# Fitting an antibody Fv to a NinX family phage protein

The target, a NinX family phage protein from Endozoicomonas atrinae, presents a chemically mixed site. Nonpolar side chains on its strands lie among acidic groups, polar loops and the face of a helix. A binder has to cover the greasy surface while leaving the polar groups with partners, whether protein or water.

Target sequence: MTPTDINQKIASIVGLNIKTTDTGITFIKTPNKPDRHYNPAQDWADGGPLIDRYSICLIPTVTDEWIAIIGNEHGLSAAFGSHYSPLTAACLAIIQHHELIGHIGMTPAH

Starting Fv: VH: EVQLAESGGGLVQPGGSLRLSCAASGFDLSDYSIHWVRQVTGNGLEWVSTIYHRDITTYSDSVKGRFTVSRENAKNALFLQINGLRAGDTAVYYCAREDYEKYGTLDLWGRGTLVTVSS VL: DIQMTQSPSSLSASLGDRVTITCRASQTILLGVNWYQQKPGKAPKLLIYGNVLQAIGVPSRFSGSGSGTDFTLTISSLQPEDFATYYCQQRDLGGPITFGQGTRLEIK

Predicted complex (target, then binder):
Amino acid sequence: MTPTDINQKIASIVGLNIKTTDTGITFIKTPNKPDRHYNPAQDWADGGPLIDRYSICLIPTVTDEWIAIIGNEHGLSAAFGSHYSPLTAACLAIIQHHELIGHIGMTPAH
Amino acid sequence: EVQLAESGGGLVQPGGSLRLSCAASGFDLSDYSIHWVRQVTGNGLEWVSTIYHRDITTYSDSVKGRFTVSRENAKNALFLQINGLRAGDTAVYYCAREDYEKYGTLDLWGRGTLVTVSS
Amino acid sequence: DIQMTQSPSSLSASLGDRVTITCRASQTILLGVNWYQQKPGKAPKLLIYGNVLQAIGVPSRFSGSGSGTDFTLTISSLQPEDFATYYCQQRDLGGPITFGQGTRLEIK
């Protein structure tokens, strides 16, 4: 996924009101305030609150990859993301976490 | 478009050596961890070695000290030097790309190259 | 090292059958188990990752389940192109990649 794809998916997951430009830059739109860049995949100011919100475990590996883990207690596997950036790994873990929730929520009959 | 291709297999005597190649097209090999996995005919898959992003290497116990993996970024390729070959090393050798967004997931495989160690 | 034990080692089934293949790990798997399909003369192809998630382009009849040490691949309605060998695989923290020994699925 591109950084733009990741930032848009995270914004949708957390319910932010956003606009993305033709060049892939995402802004938070807040009434009566200037638009603000939203870049959780690459900016600690945006990604750090997500790490806190999802209680993300970050593990560095010997190859400079980071593994981000969100533990599940509902019989699901832990969600994880990996990337050379810890913020990107954390965002990927959140995306997988919501994919796992969506997968379990739709059980086929029969 | 996105491919891995192995080469350099062949027939070799016990104690002999080969240099296997893994060439990438459609992506930059230097961005990925690459694994060598082998398969004896009619048998399962066995992990052989890994070269990680930034050229850290690991090996299975069965090949440590005999096999050496290296990366040549200018050629968009990596190599497996296989020495001291034994009958048990006879296999098809695959290179496989790990998805760096999904740790431990091998999303792209070559077609393999056959190494035969004669008795 | 984590051992992955598949069962059965081979299986005969008819078109339209529901098929299940199991994989047992020697210890708890944190980061999930991956499943691969291999046809004769071809390289393995990724089907399932993270125990349950389908890889891109994989038909919906392939599903994964399980957690901890016990994992299952299910084919809900067997098609002609599904006759192949299937492998589970893990790479959890602190160890090498390990594969199950494989399950050969044949036409009955």

The prefixes H: and L: mark the binder's heavy and light chains, and unprefixed residues belong to the target. Numbering runs sequentially along each chain. All structures and binding effects described here are computed, not measured. Each mutant is built on and compared with the best design so far, called the reference, which changes only where stated.

(1) H:His53Gly/H:Tyr100Asp/H:Lys102Leu/L:Ala55Gly removes two rings that lie against Tyr84. H:Tyr100 also touches His83, its backbone and that of H:Lys102 hydrogen-bond to Ser82, and L:Ala55 has no lasting contact. The mutant ranks lower. It cannot be placed reliably on the target, so neither a contact nor a single replacement can be blamed.

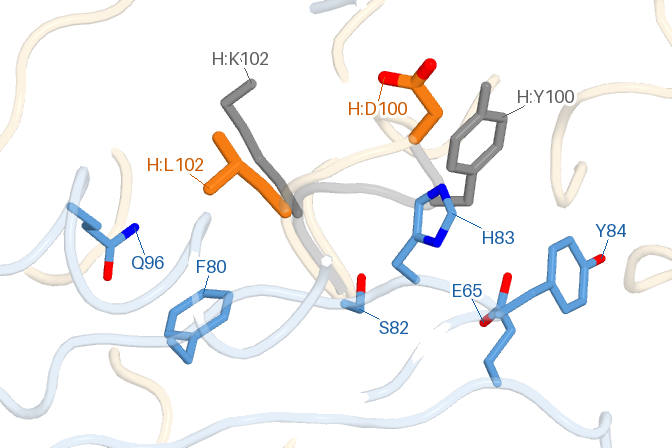
H:Tyr100Asp and H:Lys102Leu near Ser82, His83 and Tyr84, with old side chains gray, new ones orange and target residues blue. Only one of the repeated predictions is pictured each time, with dashes for its possible hydrogen bonds; the text counts only contacts that most of the models share.

(2) H:Glu98Asp shortens an acidic side chain in CDR-H3 that sits near the equally negative Glu65. Predicted affinity is essentially unchanged. The aspartate withdraws from the target and H:Tyr100 now meets Glu65, suggesting that relieving this repulsion is worth little.

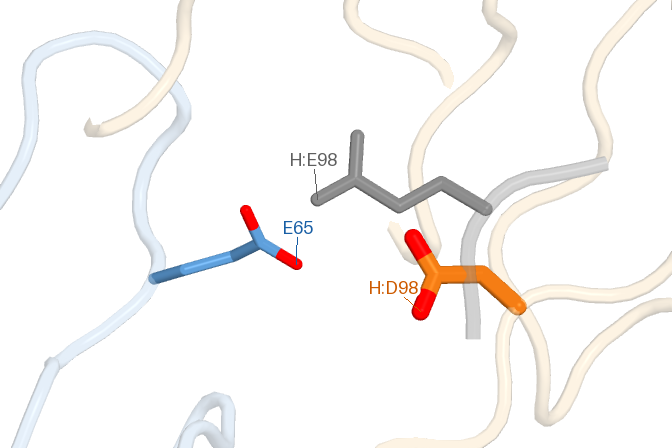
H:Glu98Asp with Glu65.

(3) In H:Tyr52Thr/H:Arg54Tyr/L:Leu31Val/L:Gly50Asn, the original tyrosine rests on Thr63 and the arginine forms a salt bridge with Asp64. The leucine covers Ile67, Ile69 and Phe80, and the glycine grazes Ser77. The ranking hardly moves. H:Thr52 still meets Thr63, H:Tyr54 trades the salt bridge for packing against Asp64 and Tyr84, and L:Val31 reaches only Phe80. New hydrogen bonds from L:Asn50 to Gln96 and the Ala78 backbone may offset the losses.

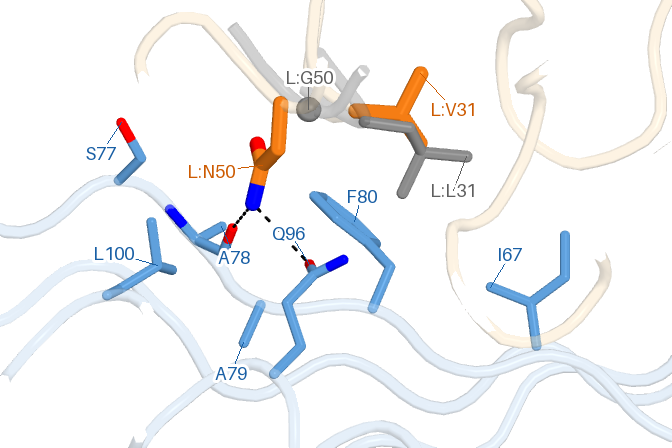
L:Gly50Asn and L:Leu31Val among Ile67, Ala78, Phe80 and Gln96.

(4) H:Tyr103Met puts a flexible thioether in place of a CDR-H3 ring lying on Ile67 and Phe80, at a position whose backbone bonds to Ser82. Computed binding goes down. No dependable model of the complex emerges to explain why.

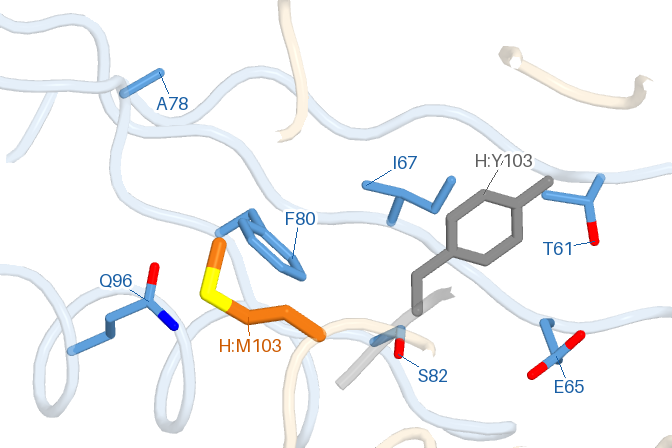
H:Tyr103Met laid onto the earlier design's pose, near Ile67, Phe80 and Ser82.

(5) L:Val52Asn introduces an amide where CDR-L2 brushes the helical residues Leu100 and His103. The predicted effect is strongly negative. The binding geometry becomes uncertain, and such faint starting contacts do not account for so large a loss.

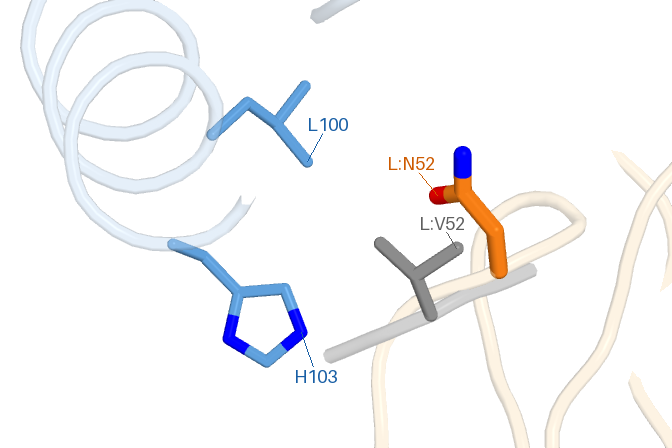
L:Val52Asn beside Leu100 and His103.

(6) H:Asp31Arg/H:Tyr100Ser/H:Glu101Tyr/L:Val52His alters that valine again, along with the aspartate whose backbone bonds to Tyr84 and the ring on His83 and Tyr84. H:Glu101 touches Leu92 and bonds to the backbones of Met1 and Ser82. The calculation heavily disfavors this mutant. With several replacements and no trustworthy placement, the cause remains open.

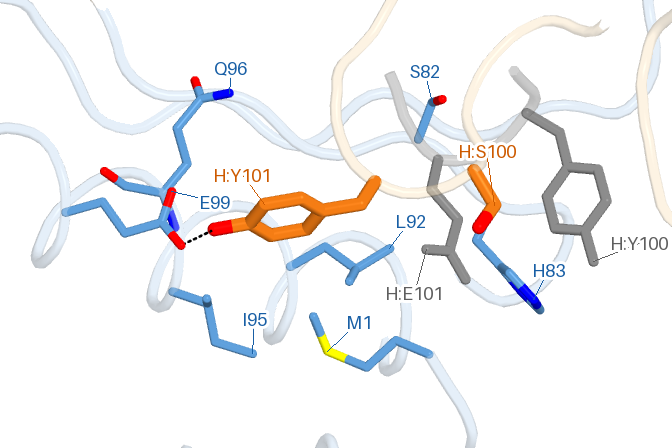
H:Glu101Tyr and H:Tyr100Ser near Met1, Ser82, His83 and Leu92.

(7) H:Tyr52Asn/H:Glu101Ser/H:Gly104Asn/L:Asn51Thr replaces the ring on Thr63, the same glutamate, a glycine without steady contacts and an asparagine that skims Ser77. Predicted affinity increases, and this mutant becomes the reference. The Fv shifts: H:Asn52 bonds to the Thr63 backbone, L:Thr51 bonds to Ser77, H:Ser101 rests on Met1, and H:Asn104 just reaches Phe80 and Ser82. L:Leu30 also forms a backbone-to-backbone hydrogen bond with Ala78. Better-matched polar groups may explain the gain, though no replacement is isolated.

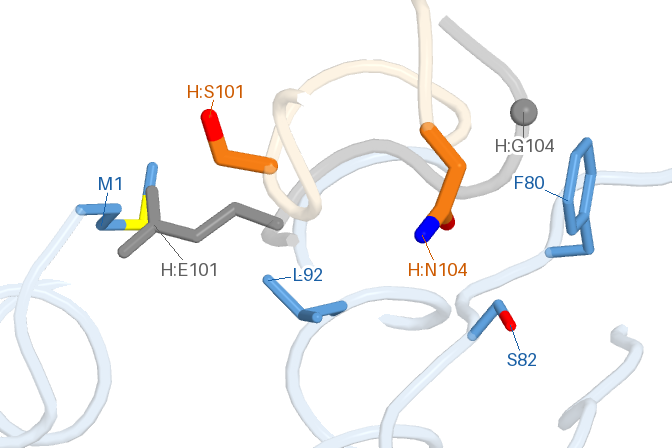
H:Glu101Ser and H:Gly104Asn near Met1, Phe80 and Ser82, with the old binder laid onto the new pose.

(8) H:His53Gln/H:Tyr103Met/L:Thr51Asn/L:Arg91Lys changes the histidine on Tyr84, the threonine bonded to Ser77 and an arginine at the fringe of Glu65. The tyrosine now lies on Phe80 and Gln96 and bonds to the Ala78 backbone. Computed binding stays about level. H:Gln53 retains Tyr84 and H:Met103 runs along Phe80, Gly81 and Ser82, while L:Asn51 loses the Ser77 bond and L:Lys91 has no stable partner. Gains and losses may cancel.

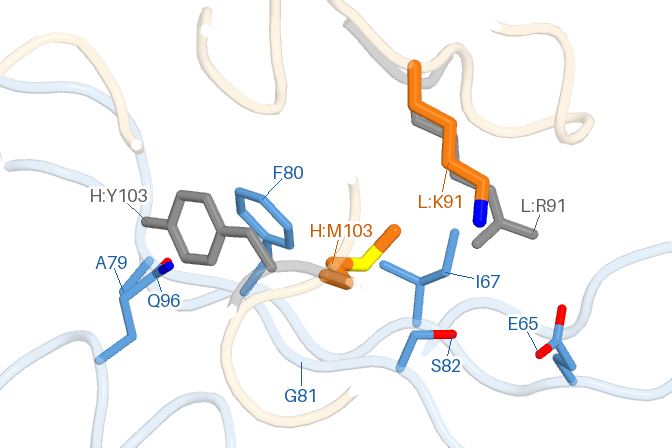
H:Tyr103Met and L:Arg91Lys near Glu65, Phe80, Ser82 and Gln96.

(9) H:Tyr103Val exchanges the ring spanning Ala78, Phe80 and Gln96 for a short, branched side chain. The predicted effect is negative. Valine contacts Phe80, Gly81 and Ser82, but the Fv moves and the light chain loses its bonds to Ser77 and Ala78. A side chain this short may reach Phe80 only at the expense of contacts elsewhere.

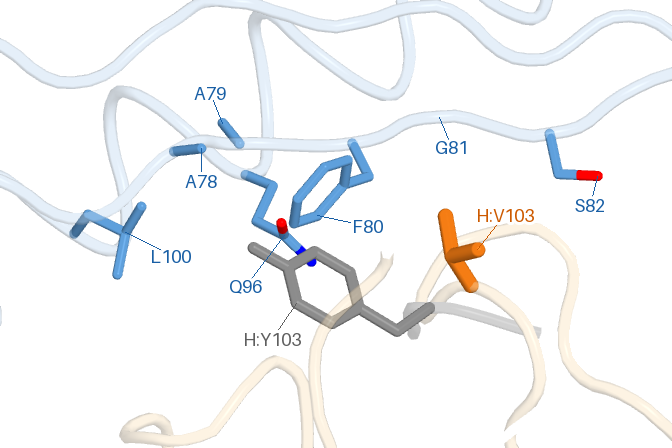
H:Tyr103Val among Ala78, Phe80, Gly81 and Gln96.

(10) H:His53Gly, now made alone, removes the CDR-H2 imidazole that leans on Tyr84. The mutant ranks higher and is carried forward. The glycine backbone hydrogen-bonds to Tyr84, and neighboring H:Arg54 takes up the packing. Removing the side chain probably lets the loop fit more closely.

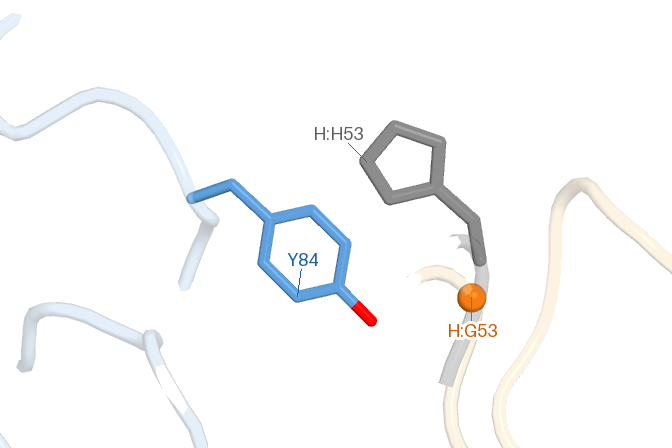
H:His53Gly beside Tyr84.

(11) H:Asn104Gln adds a methylene to a residue that, in the new reference, hydrogen-bonds to Ser82. Predicted affinity decreases. Glutamine finds no lasting partner, and the bond between L:Leu30 and Ala78 also disappears. The longer amide apparently fits this spot poorly and supplies no packing in return.

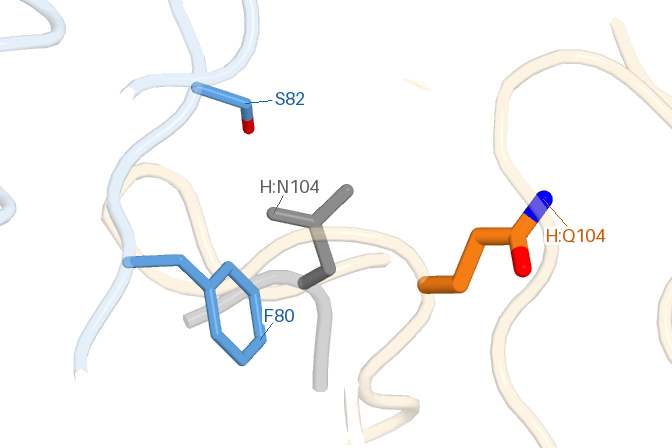
H:Asn104Gln with Phe80 and Ser82.

(12) H:Tyr103Arg places a positive charge where tyrosine currently covers Phe80 and Gln96 and bonds to Glu99 and the Gln96 backbone. It is disfavored by the calculation. Arginine forms a salt bridge with Glu65 and lies across Ile67, Phe80 and Ser82, but gives up the helix, and H:Asn104 loses its Ser82 bond. The ion pair seemingly does not repay these losses.

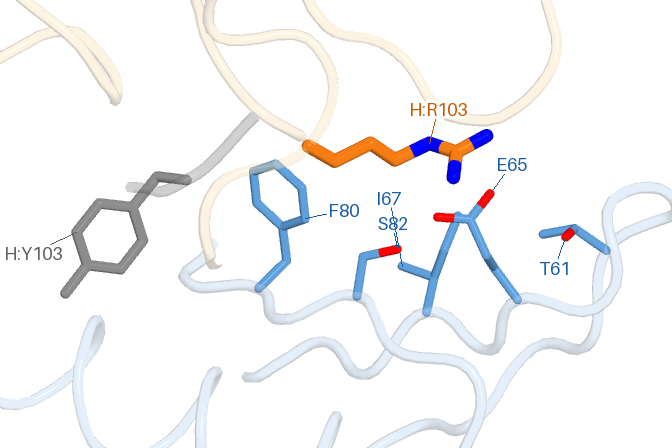
H:Tyr103Arg near Glu65, Ile67 and Phe80, with the old binder laid onto the new pose.

(13) H:Tyr100Ile/H:Tyr103Met/L:Gly50Glu/L:Thr51Asp replaces the tyrosine bonded to Glu65 and Tyr84, the tyrosine on Phe80 and Gln96, a glycine grazing Gln96 and Leu100, and the threonine bonded to Ser77. This combination ranks lower. H:Ile100 scarcely reaches the target, H:Met103 sits on Ile67 and Phe80, and L:Asp51 keeps the Ser77 bond. L:Glu50 presses against Phe80, Gln96 and Leu100, so burying a carboxylate is one possible cost.

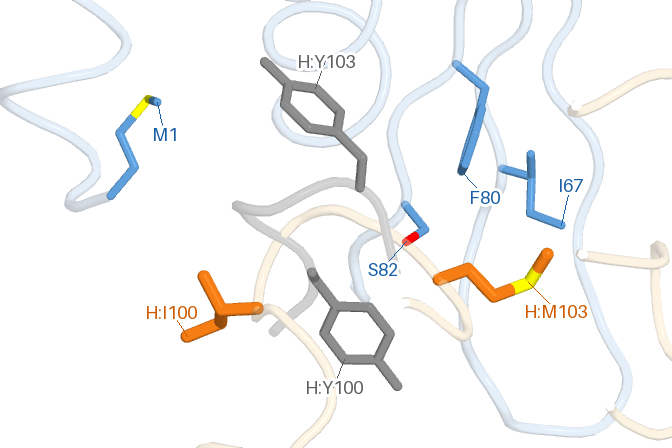
H:Tyr103Met and H:Tyr100Ile near Met1, Ile67, Phe80 and Ser82, with the old binder laid onto the new pose.

(14) H:Tyr100Asn/H:Tyr103Met changes only those two tyrosines, one engaging Glu65 and Tyr84, the other Phe80, Gln96 and Glu99. Computed binding goes up, giving a new reference. H:Asn100 bonds to the Ser82 backbone, and H:Met103 settles on Ala79, Phe80 and Gln96. Because methionine alone is disfavored in the starting design, its value probably depends on the surrounding residues; the pair shares the credit.

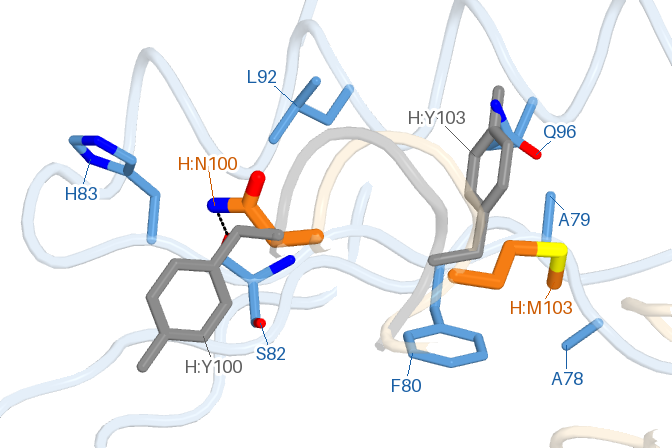
H:Tyr103Met and H:Tyr100Asn among Ala79, Phe80, Ser82 and Gln96.

(15) L:Leu31Ile moves the branch point of a CDR-L1 side chain touching Ile69 and Phe80. The predicted effect is neutral. Isoleucine keeps only Phe80, which suggests that this position need not reach Ile69.

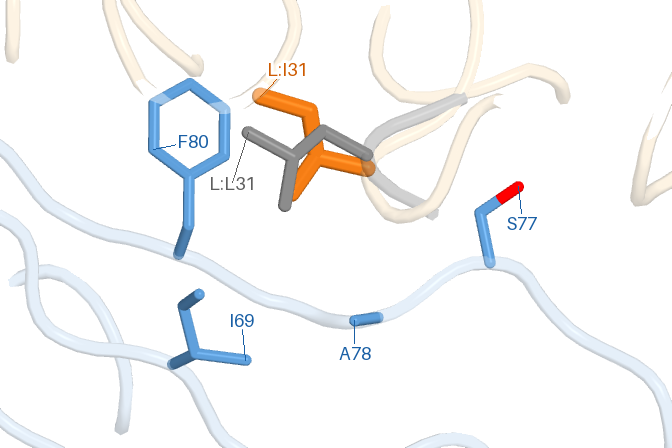
L:Leu31Ile near Ile69 and Phe80.

(16) H:Asn104Tyr substitutes a ring for the amide that now rests on Phe80 and bonds to Ser82. The calculation shows no clear preference. Tyrosine lies against both residues, and this packing may compensate for the missing hydrogen bond in a way that glutamine cannot.

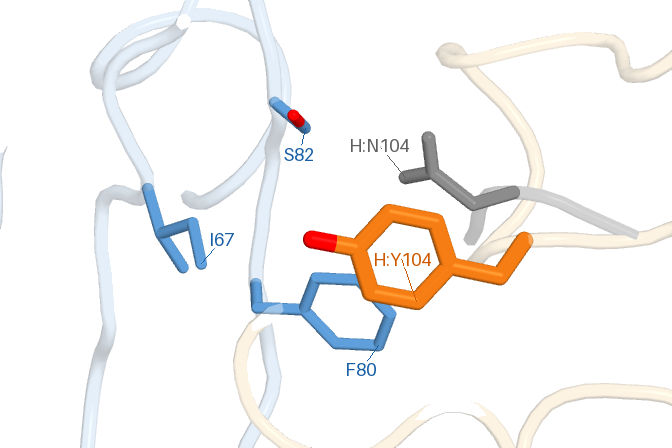
H:Asn104Tyr with Ile67, Phe80 and Ser82.

(17) H:Thr58Val swaps a hydroxyl for a methyl where CDR-H2 lightly meets Thr63. The replacement is favored by the calculation and is kept. Valine's contact is just as slight, and a bond from L:Ser67 to the Gly75 backbone is lost, so the contacts do not explain the gain.

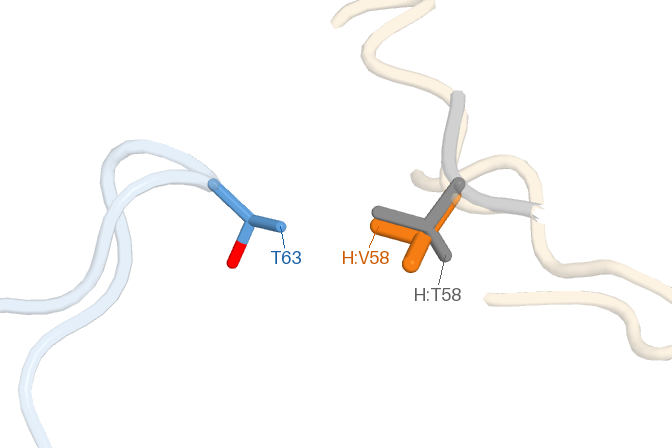
H:Thr58Val beside Thr63.

(18) H:Ser101His/H:Met103Val/L:Leu31Ile/L:Leu93Val alters the serine that touches Met1 and bonds through its backbone to Gln96, the methionine on Ala79, Phe80 and Gln96, and two leucines that together cover Ile67, Ile69 and Phe80. Predicted affinity decreases sharply. H:His101 keeps only Met1, H:Val103 keeps only Phe80, and neither new light-chain residue covers Ile69. H:Asn100 and H:Asn104 both lose their Ser82 bonds, suggesting that the combined changes unseat CDR-H3.

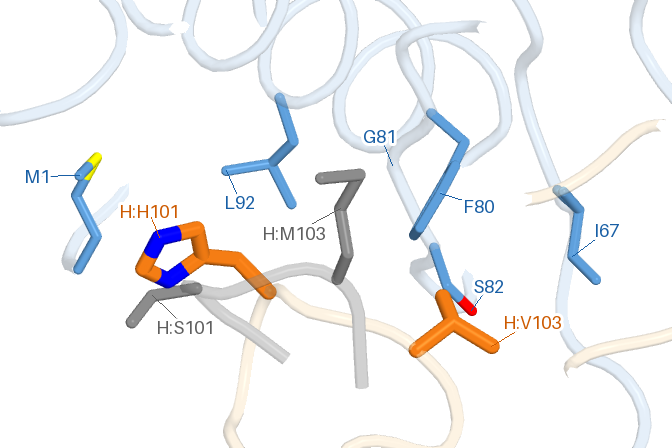
H:Met103Val and H:Ser101His near Met1, Phe80 and Ser82, with the old binder laid onto the new pose.

The best design is mutant 17, which ranks far higher than the start and has a confidently predicted interface. It carries H:Tyr52Asn/H:His53Gly/H:Thr58Val/H:Tyr100Asn/H:Glu101Ser/H:Tyr103Met/H:Gly104Asn/L:Asn51Thr.

Final Fv: VH: EVQLAESGGGLVQPGGSLRLSCAASGFDLSDYSIHWVRQVTGNGLEWVSTINGRDITVYSDSVKGRFTVSRENAKNALFLQINGLRAGDTAVYYCAREDNSKMNTLDLWGRGTLVTVSS VL: DIQMTQSPSSLSASLGDRVTITCRASQTILLGVNWYQQKPGKAPKLLIYGTVLQAIGVPSRFSGSGSGTDFTLTISSLQPEDFATYYCQQRDLGGPITFGQGTRLEIK

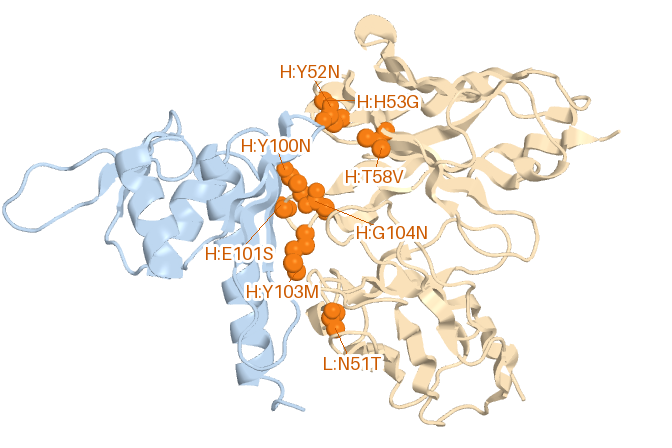
The final complex, with the target pale blue, the binder pale orange and side chains that differ from the start as orange spheres.

The predictions favor a nonpolar center ringed by compact, neutral hydrogen-bonding groups. L:Leu30, L:Leu31 and L:Leu93 cover Ile67, Ile69 and Phe80, while a long, uncharged side chain at H:103 spans Phe80 and Gln96, with methionine favored in company with H:Asn100. Around them, H:Asn100 and H:Asn104 bond to Ser82, H:Ser101 meets Met1 and Gln96, L:Thr51 bonds to Ser77, and H:Asn52 engages Thr63 and Glu65. Glycine at H:53 offers its backbone to Tyr84, next to the salt bridge between H:Arg54 and Asp64. Nonpolar L:Val52 and L:Leu53 face the helix, and valine is preferred at H:58 for no evident reason.

The calculations disfavor valine or arginine at H:103, glutamine at H:104 and, strongly in the starting design, asparagine at L:52. They show no gain from either shortening the acid near Glu65 or pairing Glu65 with an arginine at H:103.